How can an antibody grip a helical surface where aromatic and aliphatic side chains lie among charges of both signs? It must cover the nonpolar patches while accommodating their charged neighbours. The target here is a J domain-containing protein from an uncultured Caudovirales phage.

Target: MTPHELEDIYRAATALSRDRATDEVLRRMEQAYIEKWKMSHPDRGDDRDDAYRMVRAIGEFRNELTALAAEPTVTAFNRRLKRGP

Starting antibody Fv: VH: DVQLQESGPSLVKPSQTLSLTCSVTGDSITSKDWSWIRKFPGNRLEYMGYVDVGGNTYYNPSLKSRISITRDTSKNQYYLDLNSVTTEDTATYYCANLIGEYWGQGTLVTVSA VL: DIVLTQSPATLSVTPGNSVSLSCRASQSISSLFHWYQQKSHESPRLLIKFISNLESGIPSRFSGSGSGTDFTLSINSVETEDFGMYFCQQESYFPYTFGGGTKLEIK

Computed backbone of the complex, before any changes:
Amino acid sequence: MTPHELEDIYRAATALSRDRATDEVLRRMEQAYIEKWKMSHPDRGDDRDDAYRMVRAIGEFRNELTALAAEPTVTAFNRRLKRGP
Amino acid sequence: DVQLQESGPSLVKPSQTLSLTCSVTGDSITSKDWSWIRKFPGNRLEYMGYVDVGGNTYYNPSLKSRISITRDTSKNQYYLDLNSVTTEDTATYYCANLIGEYWGQGTLVTVSA
Amino acid sequence: DIVLTQSPATLSVTPGNSVSLSCRASQSISSLFHWYQQKSHESPRLLIKFISNLESGIPSRFSGSGSGTDFTLSINSVETEDFGMYFCQQESYFPYTFGGGTKLEIK
């Protein structure tokens, strides 16, 4: 990927991290899965754990987006590859 | 209701492998993600790692290749193996589900010659 | 690793008064941030999930707030059963980490 392509990606990430519609969608999805988690029975693992994993995935998306927006170089891409699940 | 209980030795010699068992009742071991967490003297908590429902494992880099977490679905148990222990591995070891809703009572493991 | 710094280390309070416990992250983290209580000779007990969501069975006098790097656990009208250790935890970046704890004790 060229330096210009990386710069375009960083600008797009900054725009998405500030986009109110994107933020609202993520917030609604996060809240919906938190509500599913709250309504699930603690002893029923699949639905409860799936809701938790969805909240975790949404948070990871926000974190990766913020990291990409803050990174002016290829280092942001390499940092993503080293993150755990 | 889900219950977890740690079992294993309370004393391990340096350079040996610390092996602990977490017995799970009230749910299938394959329905949740299961973790090991330890508390050092001085109240410092460390997240050691976990195994997900698919059997994939995730380990704290600070423990590197010393740690192994495994499951036995027929016994509804999961395990911690920590190789090459030193006195710095002396801690209370907890098993818990990933989300932290259920915890075992904790087991103190002392590493001493 | 993300460092969570809890302050104060010890908080003395008279029952009936309200308190706030602080947790600061070394970098911005997501909603994957939780609070635990641990009393002497007990296992940790989940209080609050995802910054502000009370776990089932936790009294409503507990509340959580914050974002980014700054998080707060508030206890309105502290009761005698609330004394003990409080830990914050982040699950935004692996390895997941805990704060050093705040001891809540009777004044």

Every structure is predicted, and every binding outcome is inferred from those models without measurement. Numbering runs sequentially along each chain, following no antibody scheme. Binder residues are marked heavy or light; all others are the target's. Each variant is built on the working design, the best so far.

## Variant 1

Is the variant with heavy D33L and V53I a stronger binder than the start? No, it is predicted to be weaker. Heavy Asp33 in CDR-H1 forms a salt bridge with Arg53, which heavy Val53 only grazes. Leucine cannot replace that charge, but the variant has no reliable pose and neither swap is isolated.

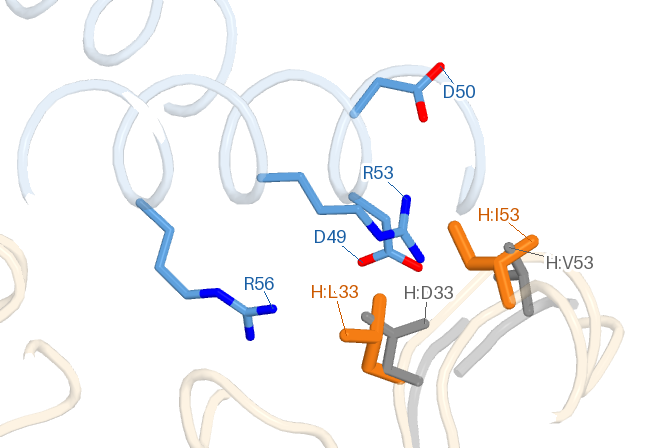
Heavy D33L and V53I overlaid on the earlier pose, with old side chains gray, new ones orange, and target Asp49, Asp50, Arg53 and Arg56 blue. These views use one predicted model apiece and draw its polar contacts as dashes; the description keeps to bonds found in a majority of the models.

## Variant 2

Is light L32G an improvement? No, it is a predicted step backward. Light Leu32 in CDR-L1 rests against Val55 and Arg56. Glycine presumably gives up that packing, though the new complex cannot be modelled with confidence.

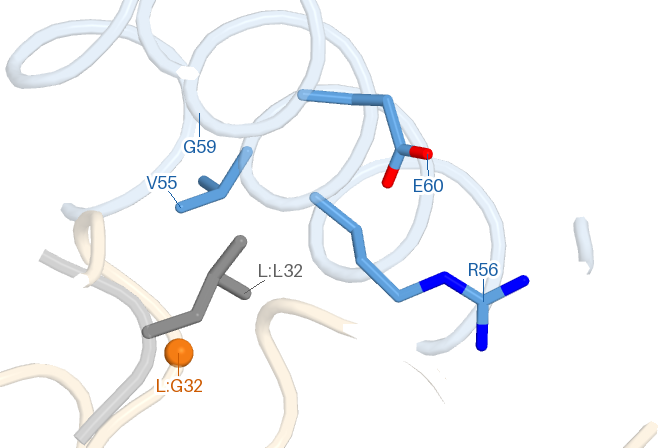
Light L32G overlaid on the earlier pose, near Val55 and Arg56.

## Variant 3

Are heavy G26P, D27E and Y58W with light I29G harmful or helpful? Neither, apparently, in the model. Heavy positions 26 and 27 lose glancing contacts with Asp43, while the other two have no steady contact before or after. Heavy Glu27 nears Asp49 and light Lys49 nears Arg48, like-charge pairings with no evident net cost. The starting design stays.

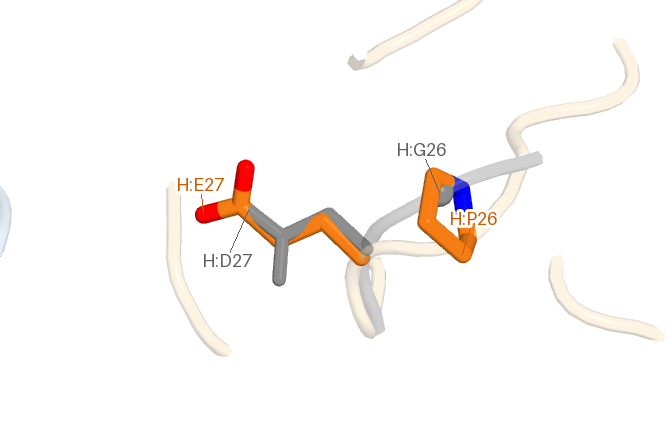
Heavy D27E and G26P, with the old binder overlaid on the new pose.

## Variant 4

Is heavy I99N likely to make the binder stickier? Yes, it is predicted to be far stickier. Both side chains lie against Tyr52 from CDR-H3, and elsewhere light Asn53 stops packing against Lys38. These contacts do not explain the gain, although an amide may suit the charged surroundings better than a hydrocarbon. This becomes the working design.

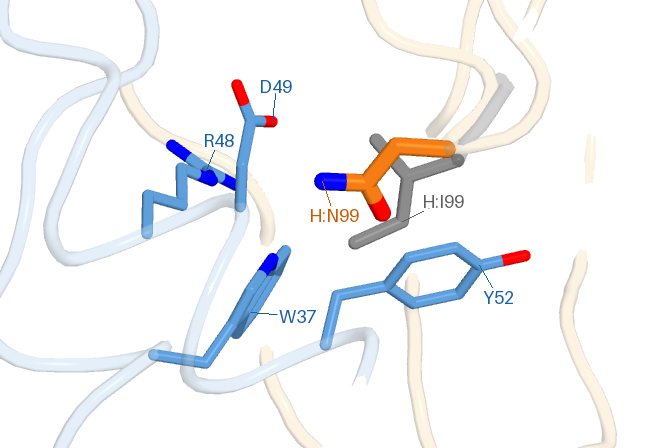
Heavy I99N among Trp37, Arg48, Asp49 and Tyr52.

## Variant 5

Do light E55D and F94P make a stronger binder? Yes, stronger by prediction. The shorter acid in CDR-L2 keeps its salt bridge to Arg48, and light position 94 has no lasting contact either way. Heavy Asn99 gains hydrogen bonds to Trp37 and Asp49, suggesting an indirect benefit from one or both swaps. Both carry forward.

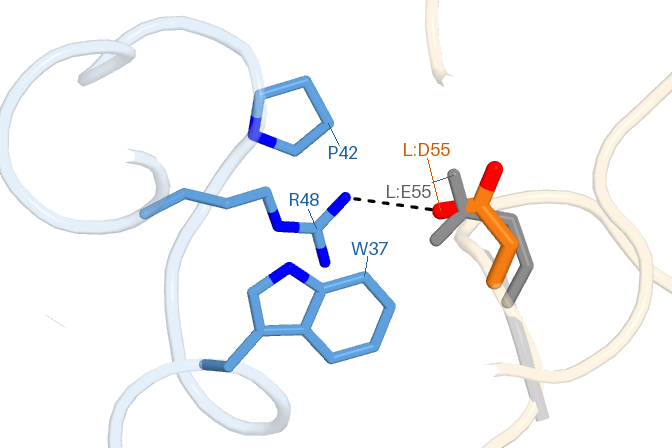
Light E55D beside Trp37, Pro42 and Arg48.

## Variant 6

Do light S31T and N53F improve on the working design? No, the model sees a step backward. Threonine retains the hydrogen bond to Glu30 and adds packing, while phenylalanine settles against Ile34 and Lys38, previously just brushed. However, heavy Asn99 loses its bond to Trp37, which may outweigh the added contact.

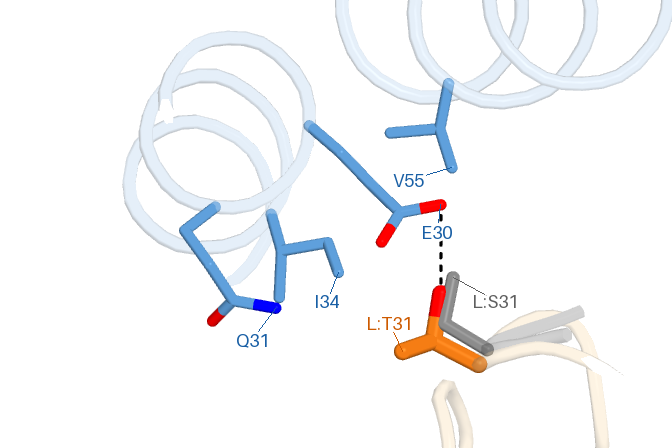
Light S31T near Glu30, Gln31, Ile34 and Val55.

## Variant 7

Are light S31P and Y93S harmful or helpful? Neither, the prediction suggests. Proline trades a hydrogen bond to Glu30 for packing against Glu30 and Ile34, while serine nearly loses tyrosine's contact with Asn63. The effects may cancel or both be small. Neither swap is kept.

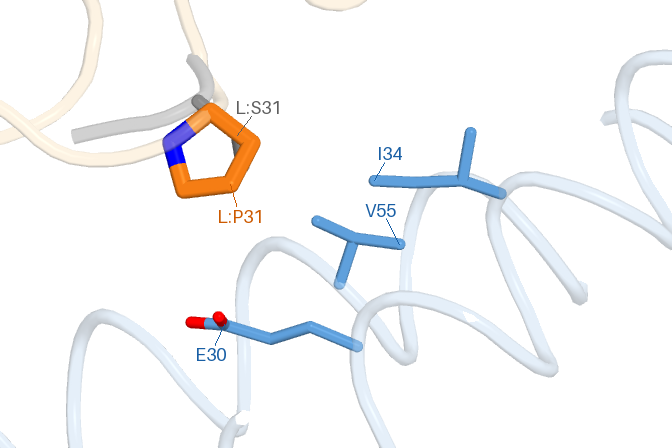
Light S31P beside Glu30, Ile34 and Val55.

## Variant 8

Are heavy D33W and N99G with light S31K and E91Y likely to add stickiness? No, the binder is expected to be far less sticky. The swaps remove the side chains bonding to Arg53 (heavy Asp33), Trp37 and Asp49 (heavy Asn99), Glu30 (light Ser31), and Tyr52 and Arg56 (light Glu91). No dependable pose emerges, and the blame cannot be divided.

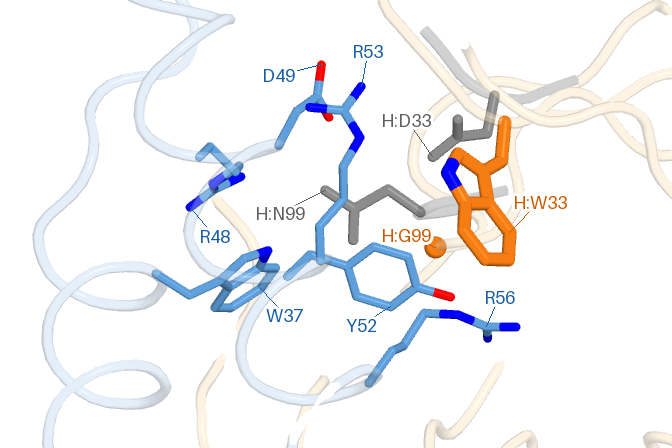
Heavy D33W and N99G overlaid on the earlier pose, near Trp37, Asp49, Tyr52 and Arg53.

## Variant 9

Do heavy D33L, V53S and N56K with light D55E strengthen binding? No, modelled binding is much weaker. Heavy position 53 still skims Arg53, heavy position 56 still lacks a steady partner, and light Glu55 keeps the bridge to Arg48. Heavy Leu33 replaces the Arg53 salt bridge with packing, making it a plausible but unproven cause.

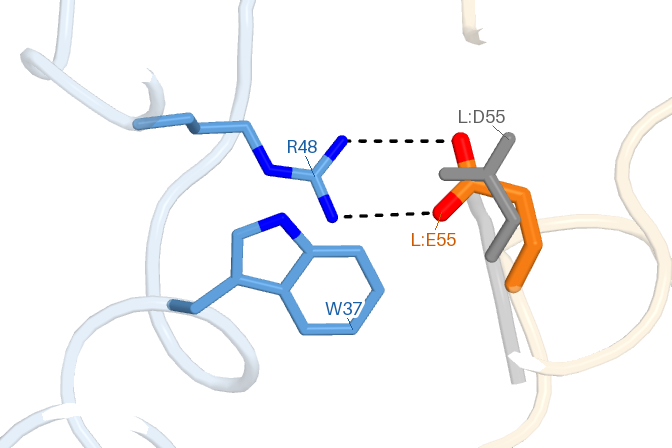
Light D55E beside Trp37 and Arg48.

## Variant 10

Is heavy D33Y an improvement? No, it is a computed setback. Tyrosine leans against Arg53 where aspartate forms a salt bridge. Because this swap stands alone, it offers direct evidence that a small acid suits this position better than an aromatic ring.

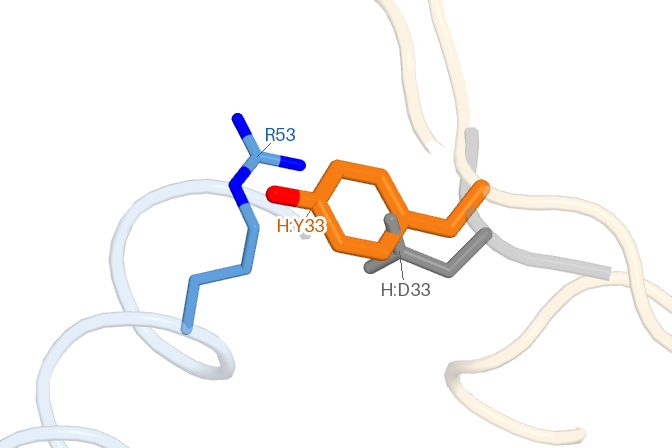
Heavy D33Y beside Arg53.

## Variant 11

Is heavy L98K harmful or helpful? Harmful, judging by the model. Leucine nestles against Tyr52 and Arg56. Lysine keeps the Tyr52 contact and adds a hydrogen bond to it, but brings positive charge close to Arg56. Repulsion probably costs more than the bond returns.

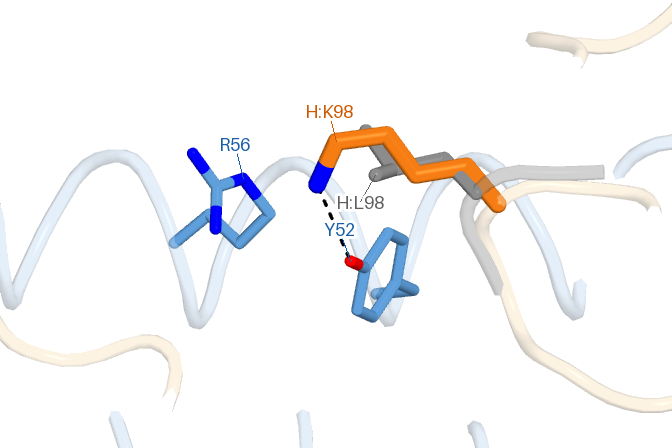
Heavy L98K near Tyr52 and Arg56.

## Variant 12

Is light Y96F likely to make the binder stickier? No, predicted binding is about unchanged. Removing the hydroxyl ends a hydrogen bond to Arg56, while the ring still packs there. That bond seems dispensable, but the swap is not adopted.

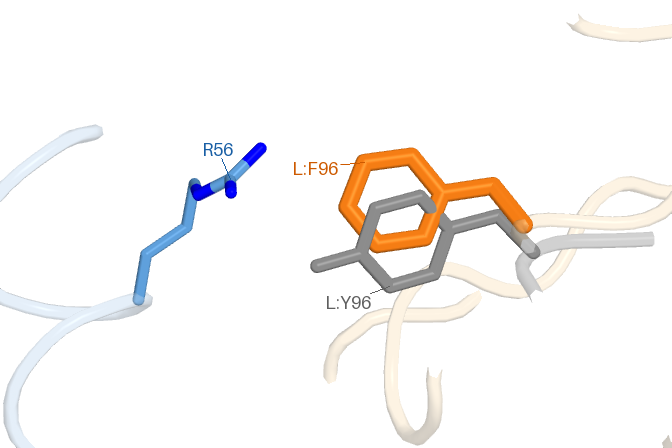
Light Y96F beside Arg56.

## Variant 13

Is the variant with light L32F and S56I a stronger binder? No, it is predicted to be far weaker. Light position 32 still meets Val55 and Arg56, and light position 56 still meets Pro42. Elsewhere, heavy Val53 gains packing against Arg53, but heavy Asn99 loses its bond to Asp49. Extra bulk at either site may shift the fit.

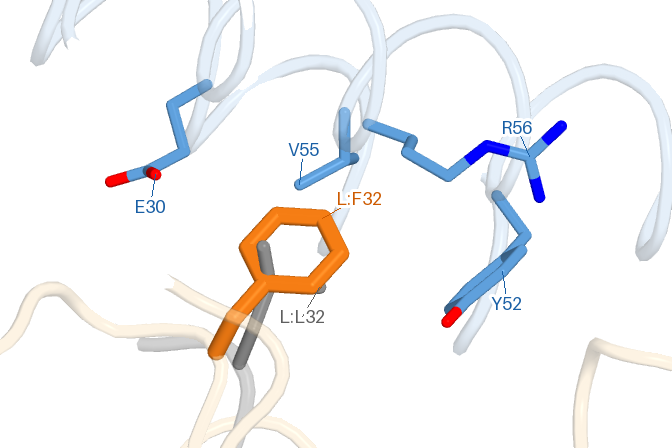
Light L32F among Glu30, Tyr52, Val55 and Arg56.

## Variant 14

Is heavy Y50F an improvement? No, it is modelled as on par. Ring packing against Arg56 replaces a hydrogen bond to it, so this hydroxyl also appears optional. The working design keeps tyrosine.

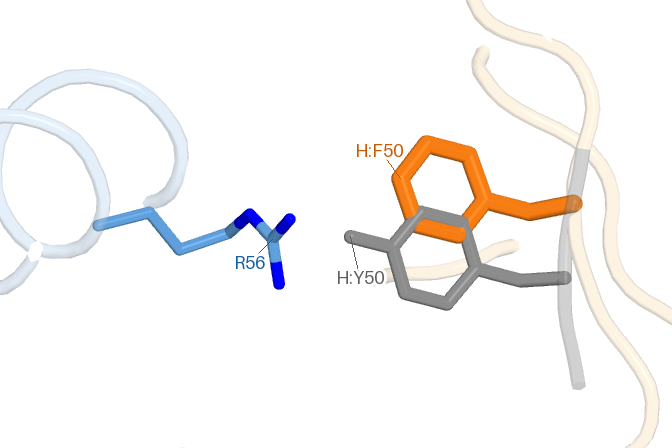
Heavy Y50F beside Arg56.

## Variant 15

Are heavy L98M and E101R with light S31P and S92N harmful or helpful? Helpful, according to the prediction. Heavy Met98 preserves packing against Tyr52 and Arg56, and light Asn92 preserves a backbone hydrogen bond to Asn63. Light Pro31 again exchanges its Glu30 bond for packing against Glu30 and Ile34.

Heavy Arg101 escapes the old glutamate's like-charge pairing with Asp49 and reaches Pro42, but turns the Arg48 salt bridge into possible repulsion. Meanwhile, light Ser56 gains a hydrogen bond to Arg48. No single swap can take the credit, and all four carry forward.

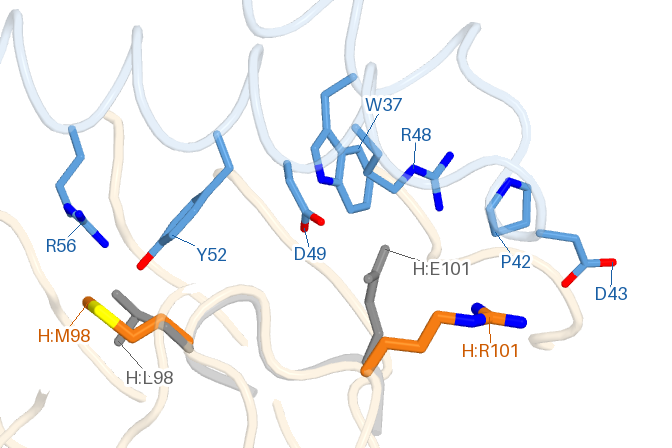
Heavy E101R and L98M near Pro42, Arg48, Asp49, Tyr52 and Arg56.

## Variant 16

Are heavy D33E and R101E with light L32M and N53F likely to make the binder stickier? No, it is expected to be less sticky. Heavy Asp33 now bridges both Arg53 and Arg56, whereas glutamate bridges only Arg53. Heavy Glu101 gives up Pro42 and regains the Arg48 bridge, again close to Asp49. Light Met32 adds Tyr52 to its contacts, and light Phe53 trades Trp37 for Ile34 and Lys38.

Elsewhere, heavy Asn99 loses its bonds to Trp37 and Asp49, and light Phe50 leaves Tyr52. These indirect losses may contribute, and the swaps are dropped.

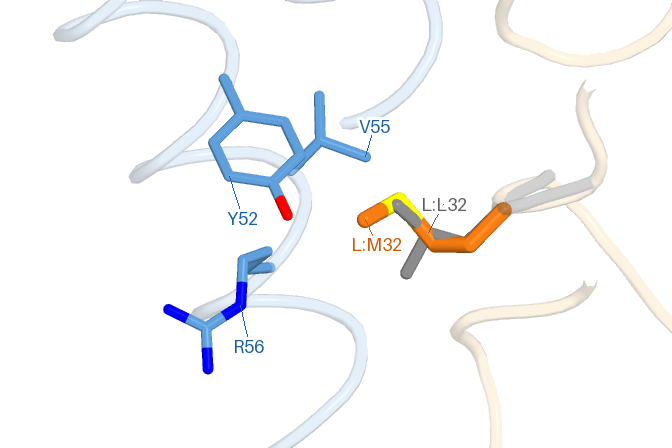
Light L32M beside Tyr52, Val55 and Arg56.

## What the target asks of a binder

The best design is variant 15, carrying heavy L98M, I99N and E101R with light S31P, E55D, S92N and F94P. It is predicted to bind far better than the start, with moderate confidence in its modelled interface.

Final design: VH: DVQLQESGPSLVKPSQTLSLTCSVTGDSITSKDWSWIRKFPGNRLEYMGYVDVGGNTYYNPSLKSRISITRDTSKNQYYLDLNSVTTEDTATYYCANMNGRYWGQGTLVTVSA VL: DIVLTQSPATLSVTPGNSVSLSCRASQSISPLFHWYQQKSHESPRLLIKFISNLDSGIPSRFSGSGSGTDFTLSINSVETEDFGMYFCQQENYPPYTFGGGTKLEIK

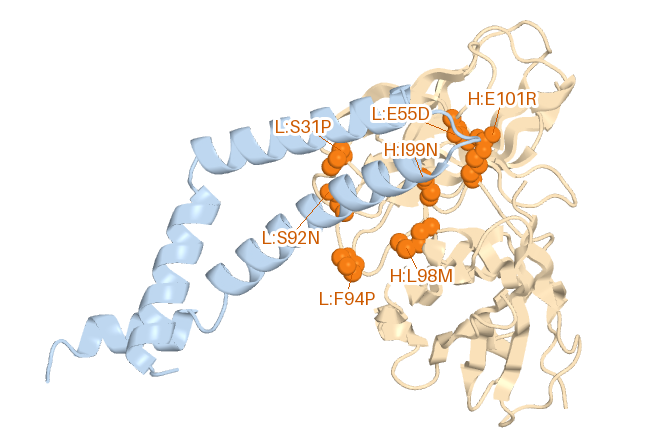
The final complex, with the target pale blue, the binder pale orange and changed side chains as orange spheres.

The predictions favor short, well-placed polar side chains: aspartate at heavy 33 for Arg53 and Arg56, and asparagine at heavy 99 for Trp37, Asp49 and Tyr52. They also retain acids at light 55 for Arg48 and light 91 for Tyr52, though neither is tested alone.

Around these, they favor uncharged packing from leucine or methionine at heavy 98 and leucine at light 32. Light Phe50, never varied, covers Ile34, Trp37, Tyr52 and Val55. Heavy 50 and light 96 each tolerate phenylalanine in place of tyrosine.

The models discourage replacing heavy Asp33, putting positive charge at heavy 98, and stripping the side chain from light 32. Enlarging light 32 or light 53 is also suspect, although tried only in combinations: every variant that adds bulk there loses hydrogen bonding at heavy Asn99 and is predicted to bind more weakly.